User: The target is an antibiotic biosynthesis monooxygenase from Rhodobacterales, and the sequence may be just one domain of it.
Target sequence: MPNVHLNGLISCKTEAEAAVLREHLPAHLSLTLAEPGCVAFSVTPEGPRGWRVAETFVDEAAFAAHQRRAAASDWGRVTAGFVRDYLITRDD
The binder is a nanobody, numbered straight along its chain.
Starting binder sequence: EVQLVESGGGLVRAGGSLRLSCAASLRNFRFRINAMGWFRQDPGKEREFVAAIGLSYGRTSYPDSVKGRFTISKDNARNAVYLQMNNLKPEDTAVYYCAVGSAISVYAEDYAYWGQGTQVTVSS

Computed backbone of the complex, before any changes:
Amino acid sequence: MPNVHLNGLISCKTEAEAAVLREHLPAHLSLTLAEPGCVAFSVTPEGPRGWRVAETFVDEAAFAAHQRRAAASDWGRVTAGFVRDYLITRDD
Amino acid sequence: EVQLVESGGGLVRAGGSLRLSCAASLRNFRFRINAMGWFRQDPGKEREFVAAIGLSYGRTSYPDSVKGRFTISKDNARNAVYLQMNNLKPEDTAVYYCAVGSAISVYAEDYAYWGQGTQVTVSS
Repeated sequence: MPNVHLNGLISCKTEAEAAVLREHLPAHLSLTLAEPGCVAFSVTPEGPRGWRVAETFVDEAAFAAHQRRAAASDWGRVTAGFVRDYLITRDD
Repeated sequence: EVQLVESGGGLVRAGGSLRLSCAASLRNFRFRINAMGWFRQDPGKEREFVAAIGLSYGRTSYPDSVKGRFTISKDNARNAVYLQMNNLKPEDTAVYYCAVGSAISVYAEDYAYWGQGTQVTVSS
């Protein structure tokens, strides 16, 4: 089963949005790293209101499970309107 | 709810052009719609990737089979994407589907919502 990678930027339009992201990011990181099949997960600052997201999951099932949990979480709710520019790739 | 409506399909002679449109109706903002794409399908085959665009910054992706002939573009004010298809060939004949997802991908399984499709037929 090929690993699934997601890479890109999440950006906040305002400092208010950035404050919300910073508040909820530690829990999102901790929960994601504890998920079955999470190989790597990082969200690192890139500019004043942008974050570089890099995710790796062992297979499609693990990635899909992560997306469902993240969307249903407080993180998913409070960041739903934030600007995202993501690319999904798979190992051969 | 996300609803996708494709339009602009039809019959065209080889060498001609068509412009497909896909309008998205977003009734529930909880979904993370960050990319839109076009796929096409012949009967009995899997859907083939045609084009994708990131909705924030307009990053595009195309397979070699359509590069230089097809252009995807977006209109965020209308929640719509377009596929300009130039220099059409008989092998471009297919049902064309619009799709939305959380990221650009060449894989159909990465897109969560799909339109019903629009037929494009290219005659020699």
Where does it sit?

Advisor: Mostly on target strands: Leu6 to Leu9, Ser11, and the run from Val83 to Ile88 plus Arg90. Glu60 and Gln67 add a helical edge. The binder's CDR3 does much of the work: Ile104 pairs backbone to backbone with the target's Tyr86 and Ile88, while Ala103 lies on Tyr86, Leu87 and Ile88. In CDR2, Arg59 forms a salt bridge with the target's Asp85. Every structure and binding outcome discussed here is computed, not measured.

User: Trial 1 is N34W+S56I. The binder's Asn34 (CDR1) packs against the target's Arg84, and its Ser56 (CDR2) hydrogen-bonds to that residue's backbone. Would you expect the change to loosen this binder's hold on the target?

Advisor: Yes, the predicted hold loosens, so the starting design remains the reference. Trp34 spreads over the target's Phe82, Val83 and Arg84, and Ile56 rests on Val83, but the hydrogen bond from position 56 is gone. Wider contact isn't enough here, and the contacts don't show which change is at fault.

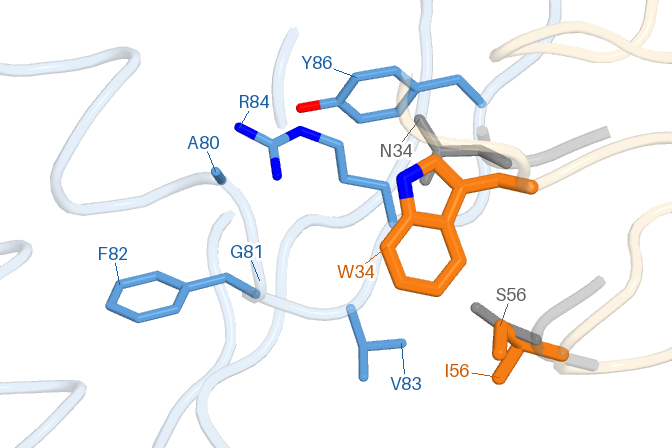
N34W+S56I beside target residues Phe82, Val83 and Arg84, with old side chains gray, new ones orange and the target blue. The close-ups each come from a single predicted structure, whose polar contacts are dashed; some don't hold up in repeat predictions, and the text doesn't count them.

User: Trial 2 is S105A. Ser105, in CDR3, makes only slight contact with the target's Ile88 and Arg90. What would you expect if this were applied to the binder and then tested against the target?

Advisor: Expect weaker binding, likely; the reference stays. The model no longer settles on a reliable placement for the binder. Only a small polar group is removed, and the contacts don't explain why that should matter.

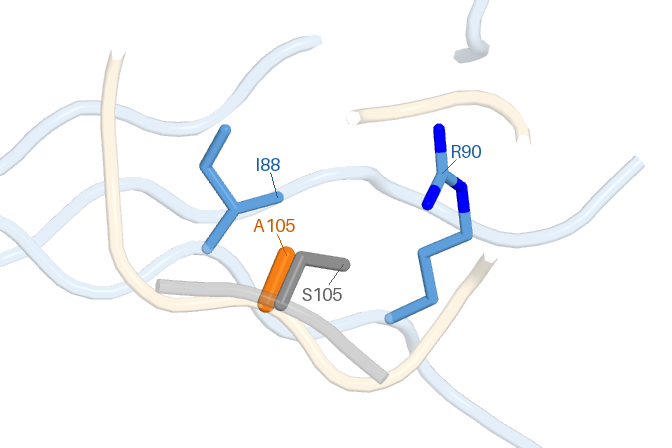
S105A near target residues Ile88 and Arg90.

User: Trial 3 is R32W+S56Q. Arg32, in CDR1, sits near the target's Arg84, positive beside positive; Ser56 hydrogen-bonds to Arg84's backbone. How does the change compare with the reference?

Advisor: It probably matches the reference, and it isn't carried forward. Trp32 now rests on the target's Ala71, and Gln56 lies on Val83 without the old hydrogen bond. Losing a like-charge clash may offset losing that bond.

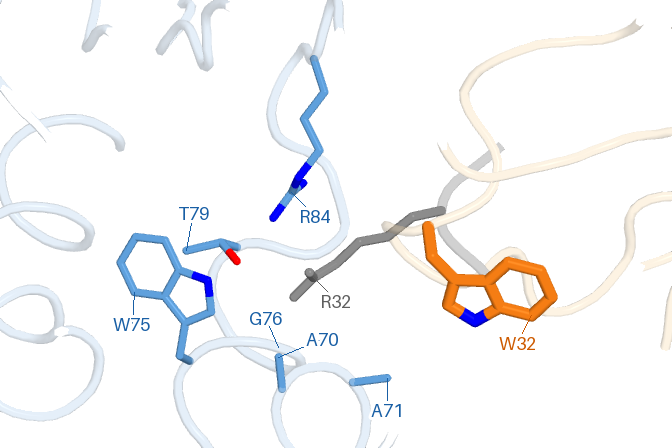
R32W, with target residues Ala71 and Arg84 among those drawn.

User: Trial 4 is I104F+D110G, both in CDR3. Besides its backbone pairing with the target's Tyr86 and Ile88, Ile104 packs on Leu87. Asp110 forms a salt bridge with Arg90 and touches Ile88, though the target's Glu60, also negative, is close. Is the variant predicted to bind the target more strongly?

Advisor: No, it appears to bind far more weakly, and the reference stands. No dependable docked arrangement emerges, so there are no new contacts to read. Glycine has no charge to offer Arg90, which may contribute, but the larger Phe104 could matter as well.

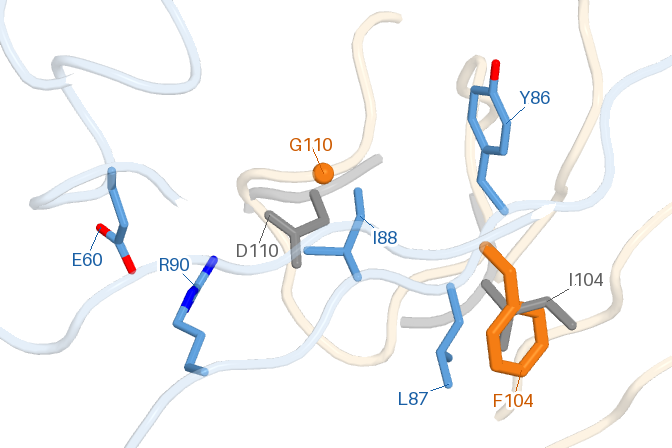
I104F+D110G around target residues Glu60, Tyr86, Leu87, Ile88 and Arg90.

User: Trial 5 is R32N+Y107N. Arg32 is the residue near the target's like-charged Arg84, and Tyr107, in CDR3, packs on Arg90. Is this variant going to bind the target worse?

Advisor: No, better, by prediction, and it becomes the new reference. Asn32 has no steady contact with the target, while Asn107 still packs on Arg90. Removing a positive charge beside Arg84 probably helps, though the two changes were made together and share the credit.

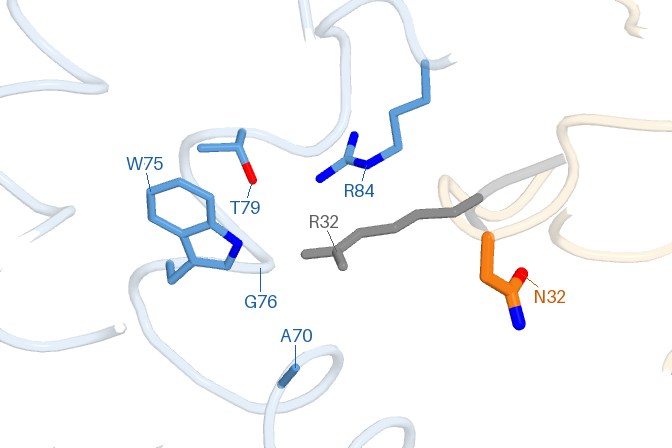
R32N, with target residue Arg84 nearby.

User: Trial 6 adds S56Y+E109G to that reference. Ser56 still hydrogen-bonds to the backbone of the target's Arg84, and Glu109, in CDR3, sits close to the like-charged Glu60. Would you expect this to loosen the hold?

Advisor: No, the predicted hold tightens, and this is the new reference. Tyr56 packs on the target's Val83, and Gly109 makes no steady contact. Elsewhere, the binder's Tyr57 gains a hydrogen bond to Ser11, while its Ser102 loses one to Gln67. Less negative charge near Glu60 may help, but the trial can't separate that from the new tyrosine.

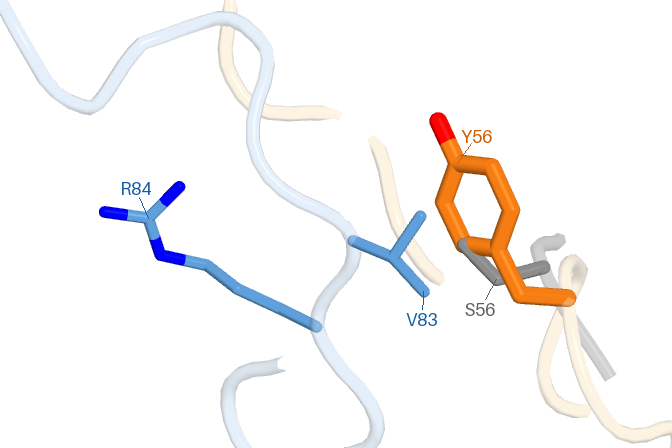
S56Y beside target residues Val83 and Arg84.

User: Trial 7 is Y56V+I104V. Tyr56 packs on the target's Val83; Ile104 pairs with the Tyr86 and Ile88 backbone and packs on Leu87. What would you expect from testing it?

Advisor: Expect much weaker binding, probably; the reference stays. Both valines keep the contacts listed for their predecessors. The losses are next door: the binder's Tyr57 gives up Ser11 and Val83, and Arg59 gives up its hydrogen bond to Asp85's backbone. Smaller side chains may support the neighboring CDR2 residues less well.

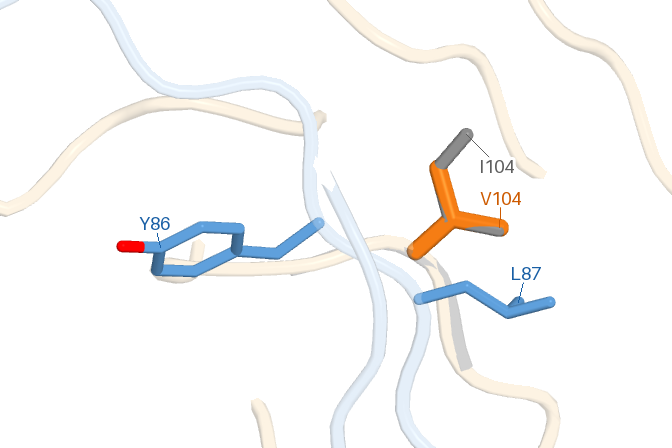
I104V against target residues Tyr86 and Leu87.

User: Trial 8 is N32Q+A103K. Asn32 has no steady contact, whereas Ala103 lies on the target's Tyr86, Leu87 and Ile88. How does the variant compare with the reference?

Advisor: It probably underperforms the reference by a wide margin, so nothing carries over. The binder has no trustworthy placement. A long, charged lysine is likely a poor match for the largely hydrophobic surface under position 103, although N32Q came with it.

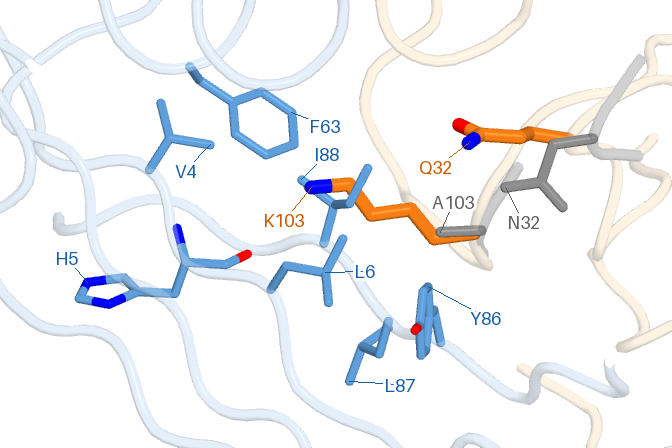
N32Q+A103K laid onto the earlier design's pose, near target residues Tyr86, Leu87 and Ile88.

User: Trial 9 is Y57F+A103T. Tyr57, in CDR2, hydrogen-bonds to the target's Ser11 and packs on Val83 and Asp85; Ala103 covers Tyr86, Leu87 and Ile88. Is it predicted to bind more strongly?

Advisor: No, it appears to bind far more weakly, and the reference holds. Again the model finds no placement it can stand behind. Phenylalanine lacks the hydroxyl needed to keep the Ser11 hydrogen bond, a plausible part of the loss, but threonine's extra bulk can't be ruled out.

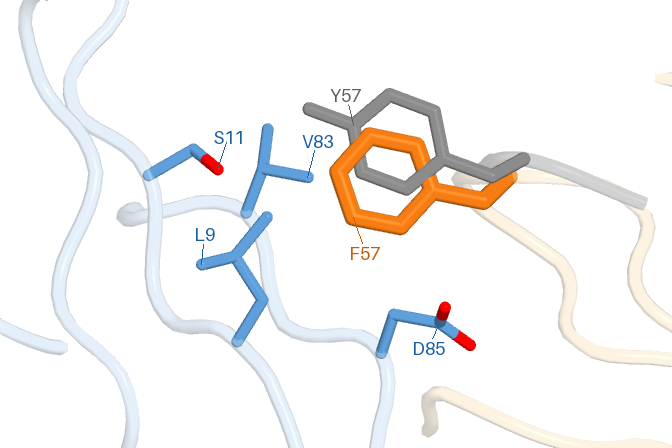
Y57F laid onto the earlier design's pose, with target residues Ser11, Val83 and Asp85.

User: Trial 10 is Y57F+R59K. Tyr57 has the contacts just described. Arg59 forms a salt bridge with the target's Asp85 and also hydrogen-bonds to its backbone. Is this variant going to bind worse?

Advisor: Yes, much worse, according to the prediction; the reference is unchanged. Phe57 still packs on Val83 and Asp85 but loses the Ser11 hydrogen bond. Lys59 keeps the positive charge yet only grazes Asp85. Losing those polar links probably hurts, with neither change singled out.

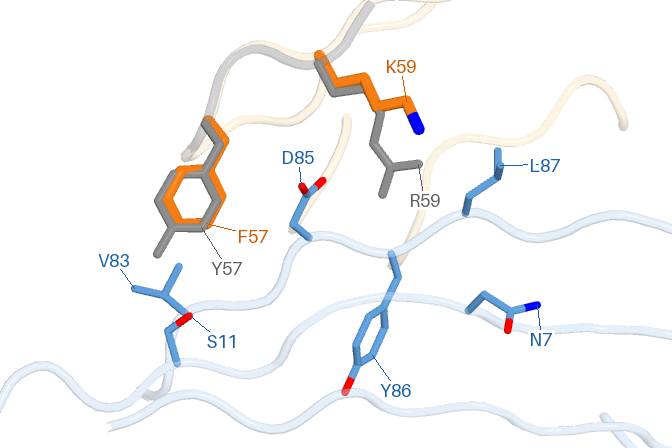
Y57F+R59K beside target residues Ser11, Val83 and Asp85.

User: Trial 11 is S102Y, alone. Ser102, in CDR3, has only marginal contact with the target's Gln67 and Tyr86. Would you expect the change to loosen the hold?

Advisor: No, it is predicted to tighten it, and S102Y joins the reference. Tyr102 packs on the target's Leu6, Gln67, Arg84 and Tyr86, and hydrogen-bonds to Arg84. A large aromatic side chain with a polar end likely suits this mixed surface, and here the single change earns the credit.

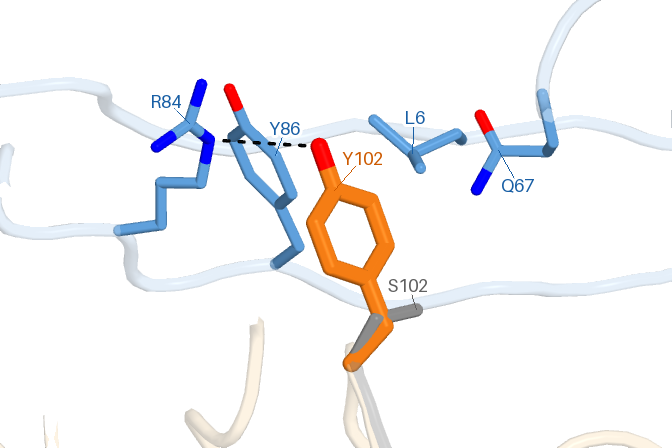
S102Y among target residues Leu6, Gln67, Arg84 and Tyr86.

User: Trial 12 is R30K, in CDR1, where Arg30 has no steady contact with the target. What would you expect if it were tested?

Advisor: Expect roughly unchanged binding; the reference isn't replaced. Lys30 makes no steady contact either. Swapping one positive residue for another away from the interface probably changes little.

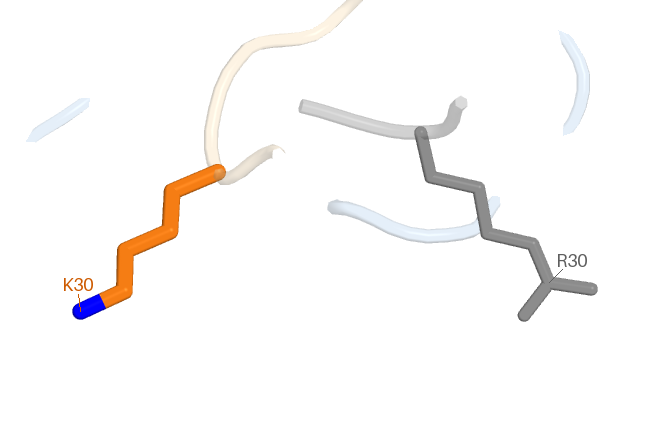
R30K, with the old binder laid onto the new pose and no target residue close enough to draw.

User: Trial 13 is Y102G+N107R. Tyr102 packs on the target's Leu6, Gln67, Arg84 and Tyr86 and hydrogen-bonds to Arg84; Asn107 packs on and hydrogen-bonds to Arg90. How does it compare?

Advisor: It probably underperforms the reference, which stays. Gly102 has little left but a brush with Tyr86. Arg107 gains a salt bridge with the target's Glu60, but sits against the like-charged Arg90. The new salt bridge apparently doesn't make up for the lost tyrosine contacts and the added repulsion.

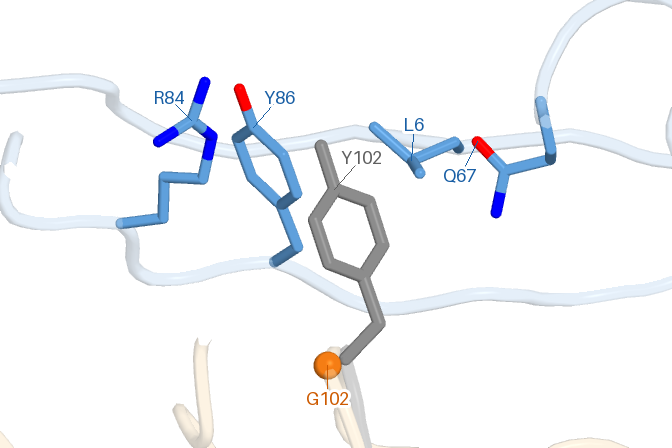
Y102G among target residues Leu6, Gln67, Arg84 and Tyr86.

User: Trial 14 is Y102D by itself, replacing that same broad tyrosine contact. Is it predicted to bind more strongly?

Advisor: No, it appears to bind far more weakly, and Tyr102 stays. Asp102 only skims the target's Tyr86. Nearby, the binder's Tyr57 shifts from Val83 toward Leu9, and Ala103 loses Leu87. Although its charge is opposite to Arg84's, aspartate makes no listed contact there; it is probably too small to replace the aromatic ring.

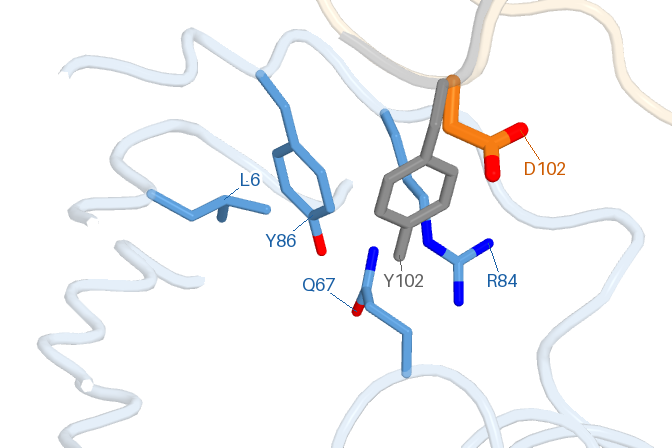
Y102D among target residues Leu6, Gln67, Arg84 and Tyr86.

User: Trial 15 is Y102R+D110N. Tyr102 has its four-residue contact, and Asp110 its salt bridge with the target's Arg90, near Glu60. Is this going to bind worse?

Advisor: Yes, much worse, the model suggests, and the reference remains. No reliable arrangement is found. The pair brings a positive charge toward Arg84 and removes the negative one facing Arg90, so charge is a likely problem, with the blame undivided.

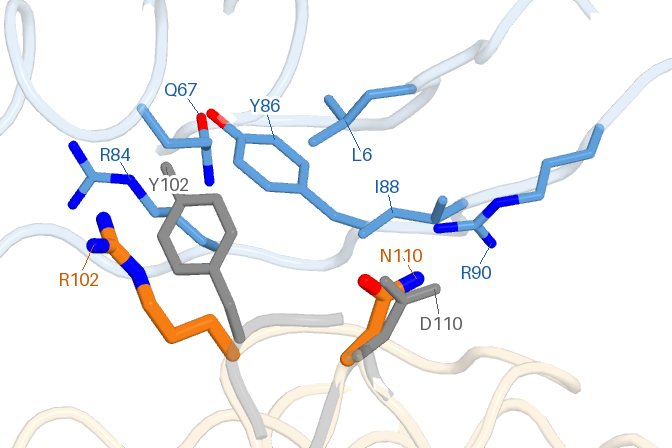
Y102R+D110N laid onto the earlier design's pose, near target residues Arg84 and Arg90.

User: Trial 16 is G54P+Y57I, both in CDR2. Gly54 just reaches the target's Asp85; Tyr57 hydrogen-bonds to Ser11 and packs on Val83 and Asp85. Does this loosen the hold?

Advisor: Yes, the predicted hold loosens greatly, and the reference is kept. Pro54 and Ile57 each make only slight contact with Asp85. The binder's Arg59 also loses its salt bridge and hydrogen bond there, and Asn107 its hydrogen bond to Arg90. Isoleucine has no hydroxyl for Ser11, one likely factor beside the proline.

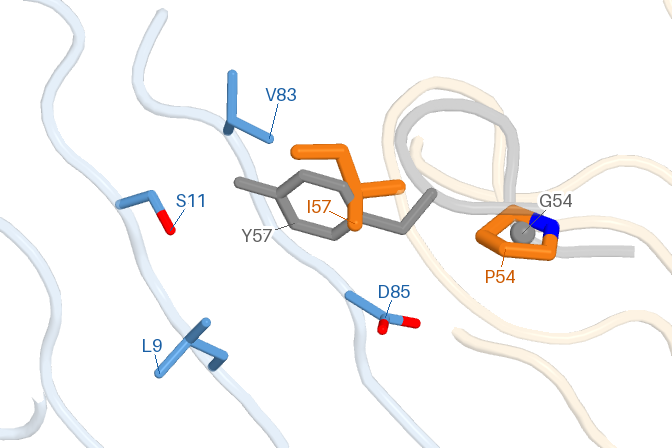
G54P+Y57I near target residues Ser11, Val83 and Asp85.

User: Trial 17 is R59L+I104V. Arg59 holds the target's Asp85 by salt bridge and hydrogen bond; Ile104 has its backbone pairing and Leu87 contact. What would you expect?

Advisor: Expect much weaker binding, likely; the reference stays. Val104 keeps its predecessor's contacts, but Leu59 only lightly touches Asp85, Tyr86 and Leu87. The whole binder shifts, and Asn107 loses its hydrogen bond to Arg90. An uncharged leucine can't pair with Asp85, which probably contributes.

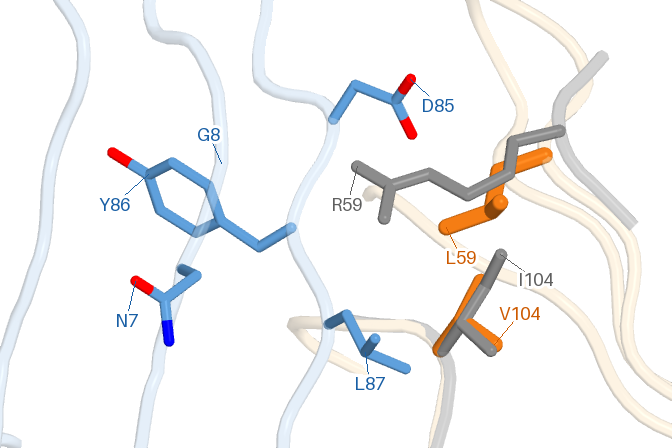
R59L+I104V beside target residues Asp85, Tyr86 and Leu87.

User: Trial 18 is R59S+I104L, changing the same two residues with the same starting contacts. How does it compare with the reference?

Advisor: It probably underperforms the reference, so neither change is kept. Leu104 retains the backbone pairing and the Leu87 contact, and Tyr57 newly reaches the target's Leu9. Ser59, however, barely meets Asp85. Short and uncharged, it can't restore the salt bridge, a likely reason for the drop.

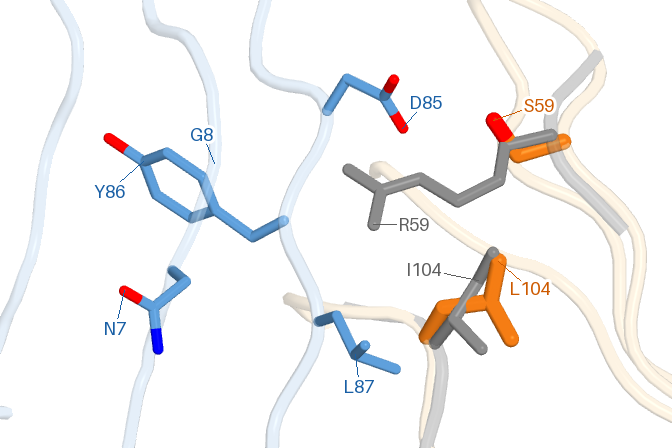
R59S+I104L beside target residues Asp85, Tyr86 and Leu87.

User: Trial 19 is A103L+D110W. Ala103 lies on the target's Tyr86, Leu87 and Ile88; Asp110 pairs with Arg90 and touches Ile88. Is it predicted to bind more strongly?

Advisor: No, it appears to bind far more weakly, and the reference survives. The placement is once more unreliable. Tryptophan removes the charge that pairs with Arg90, and leucine is bulkier than alanine; either may be responsible.

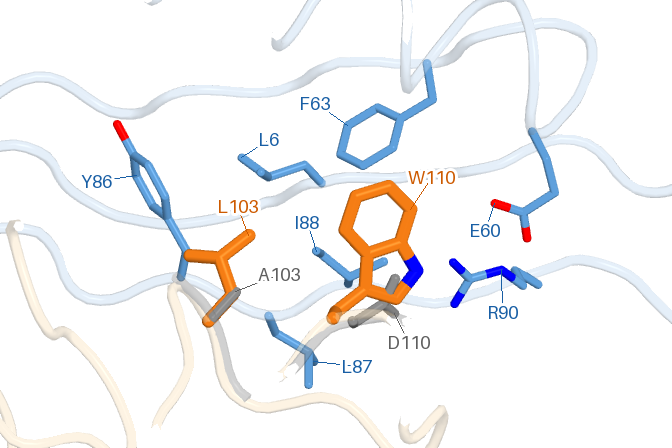
A103L+D110W laid onto the earlier design's pose, near target residues Tyr86, Leu87, Ile88 and Arg90.

User: Which design finishes best?

Advisor: The one from trial 11, carrying R32N, S56Y, S102Y, Y107N and E109G. It is predicted to bind far better than the start, with a confidently modelled interface.
Final binder sequence: EVQLVESGGGLVRAGGSLRLSCAASLRNFRFNINAMGWFRQDPGKEREFVAAIGLYYGRTSYPDSVKGRFTISKDNARNAVYLQMNNLKPEDTAVYYCAVGYAISVNAGDYAYWGQGTQVTVSS

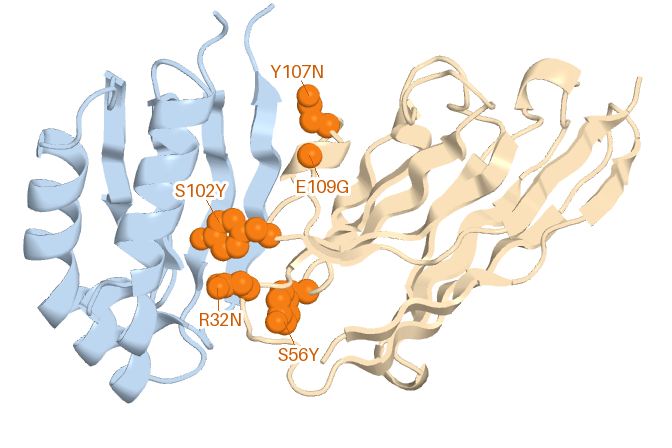
The whole final complex, target pale blue and binder pale orange, with the changed side chains as orange spheres.

User: So what does this target want from a binder?

Advisor: The predictions favor a large aromatic at position 102, able to cover Leu6, Gln67, Arg84 and Tyr86. This is the best-supported lesson: tyrosine beats serine, and aspartate alone does badly.

The rest rests largely on paired changes. Keep Arg59 for Asp85, since lysine, leucine and serine all lose the salt bridge in variants that fare worse. Keep Tyr57 for Ser11, Val83 and Asp85, and Asp110 for Arg90. At 103, small alanine looks safest over Tyr86, Leu87 and Ile88. At 104, isoleucine remains the choice, though valine and leucine preserve its contacts, so their partners may carry the blame.

Tyrosine at 56 and asparagine at 107 belong to the best design, without separate proof. Avoid adding positive charge near Arg84 or Arg90, or negative charge near Glu60, unless it has a partner, as Asp110 does. And don't count contacts alone: the first trial gains surface and is still predicted to bind less well.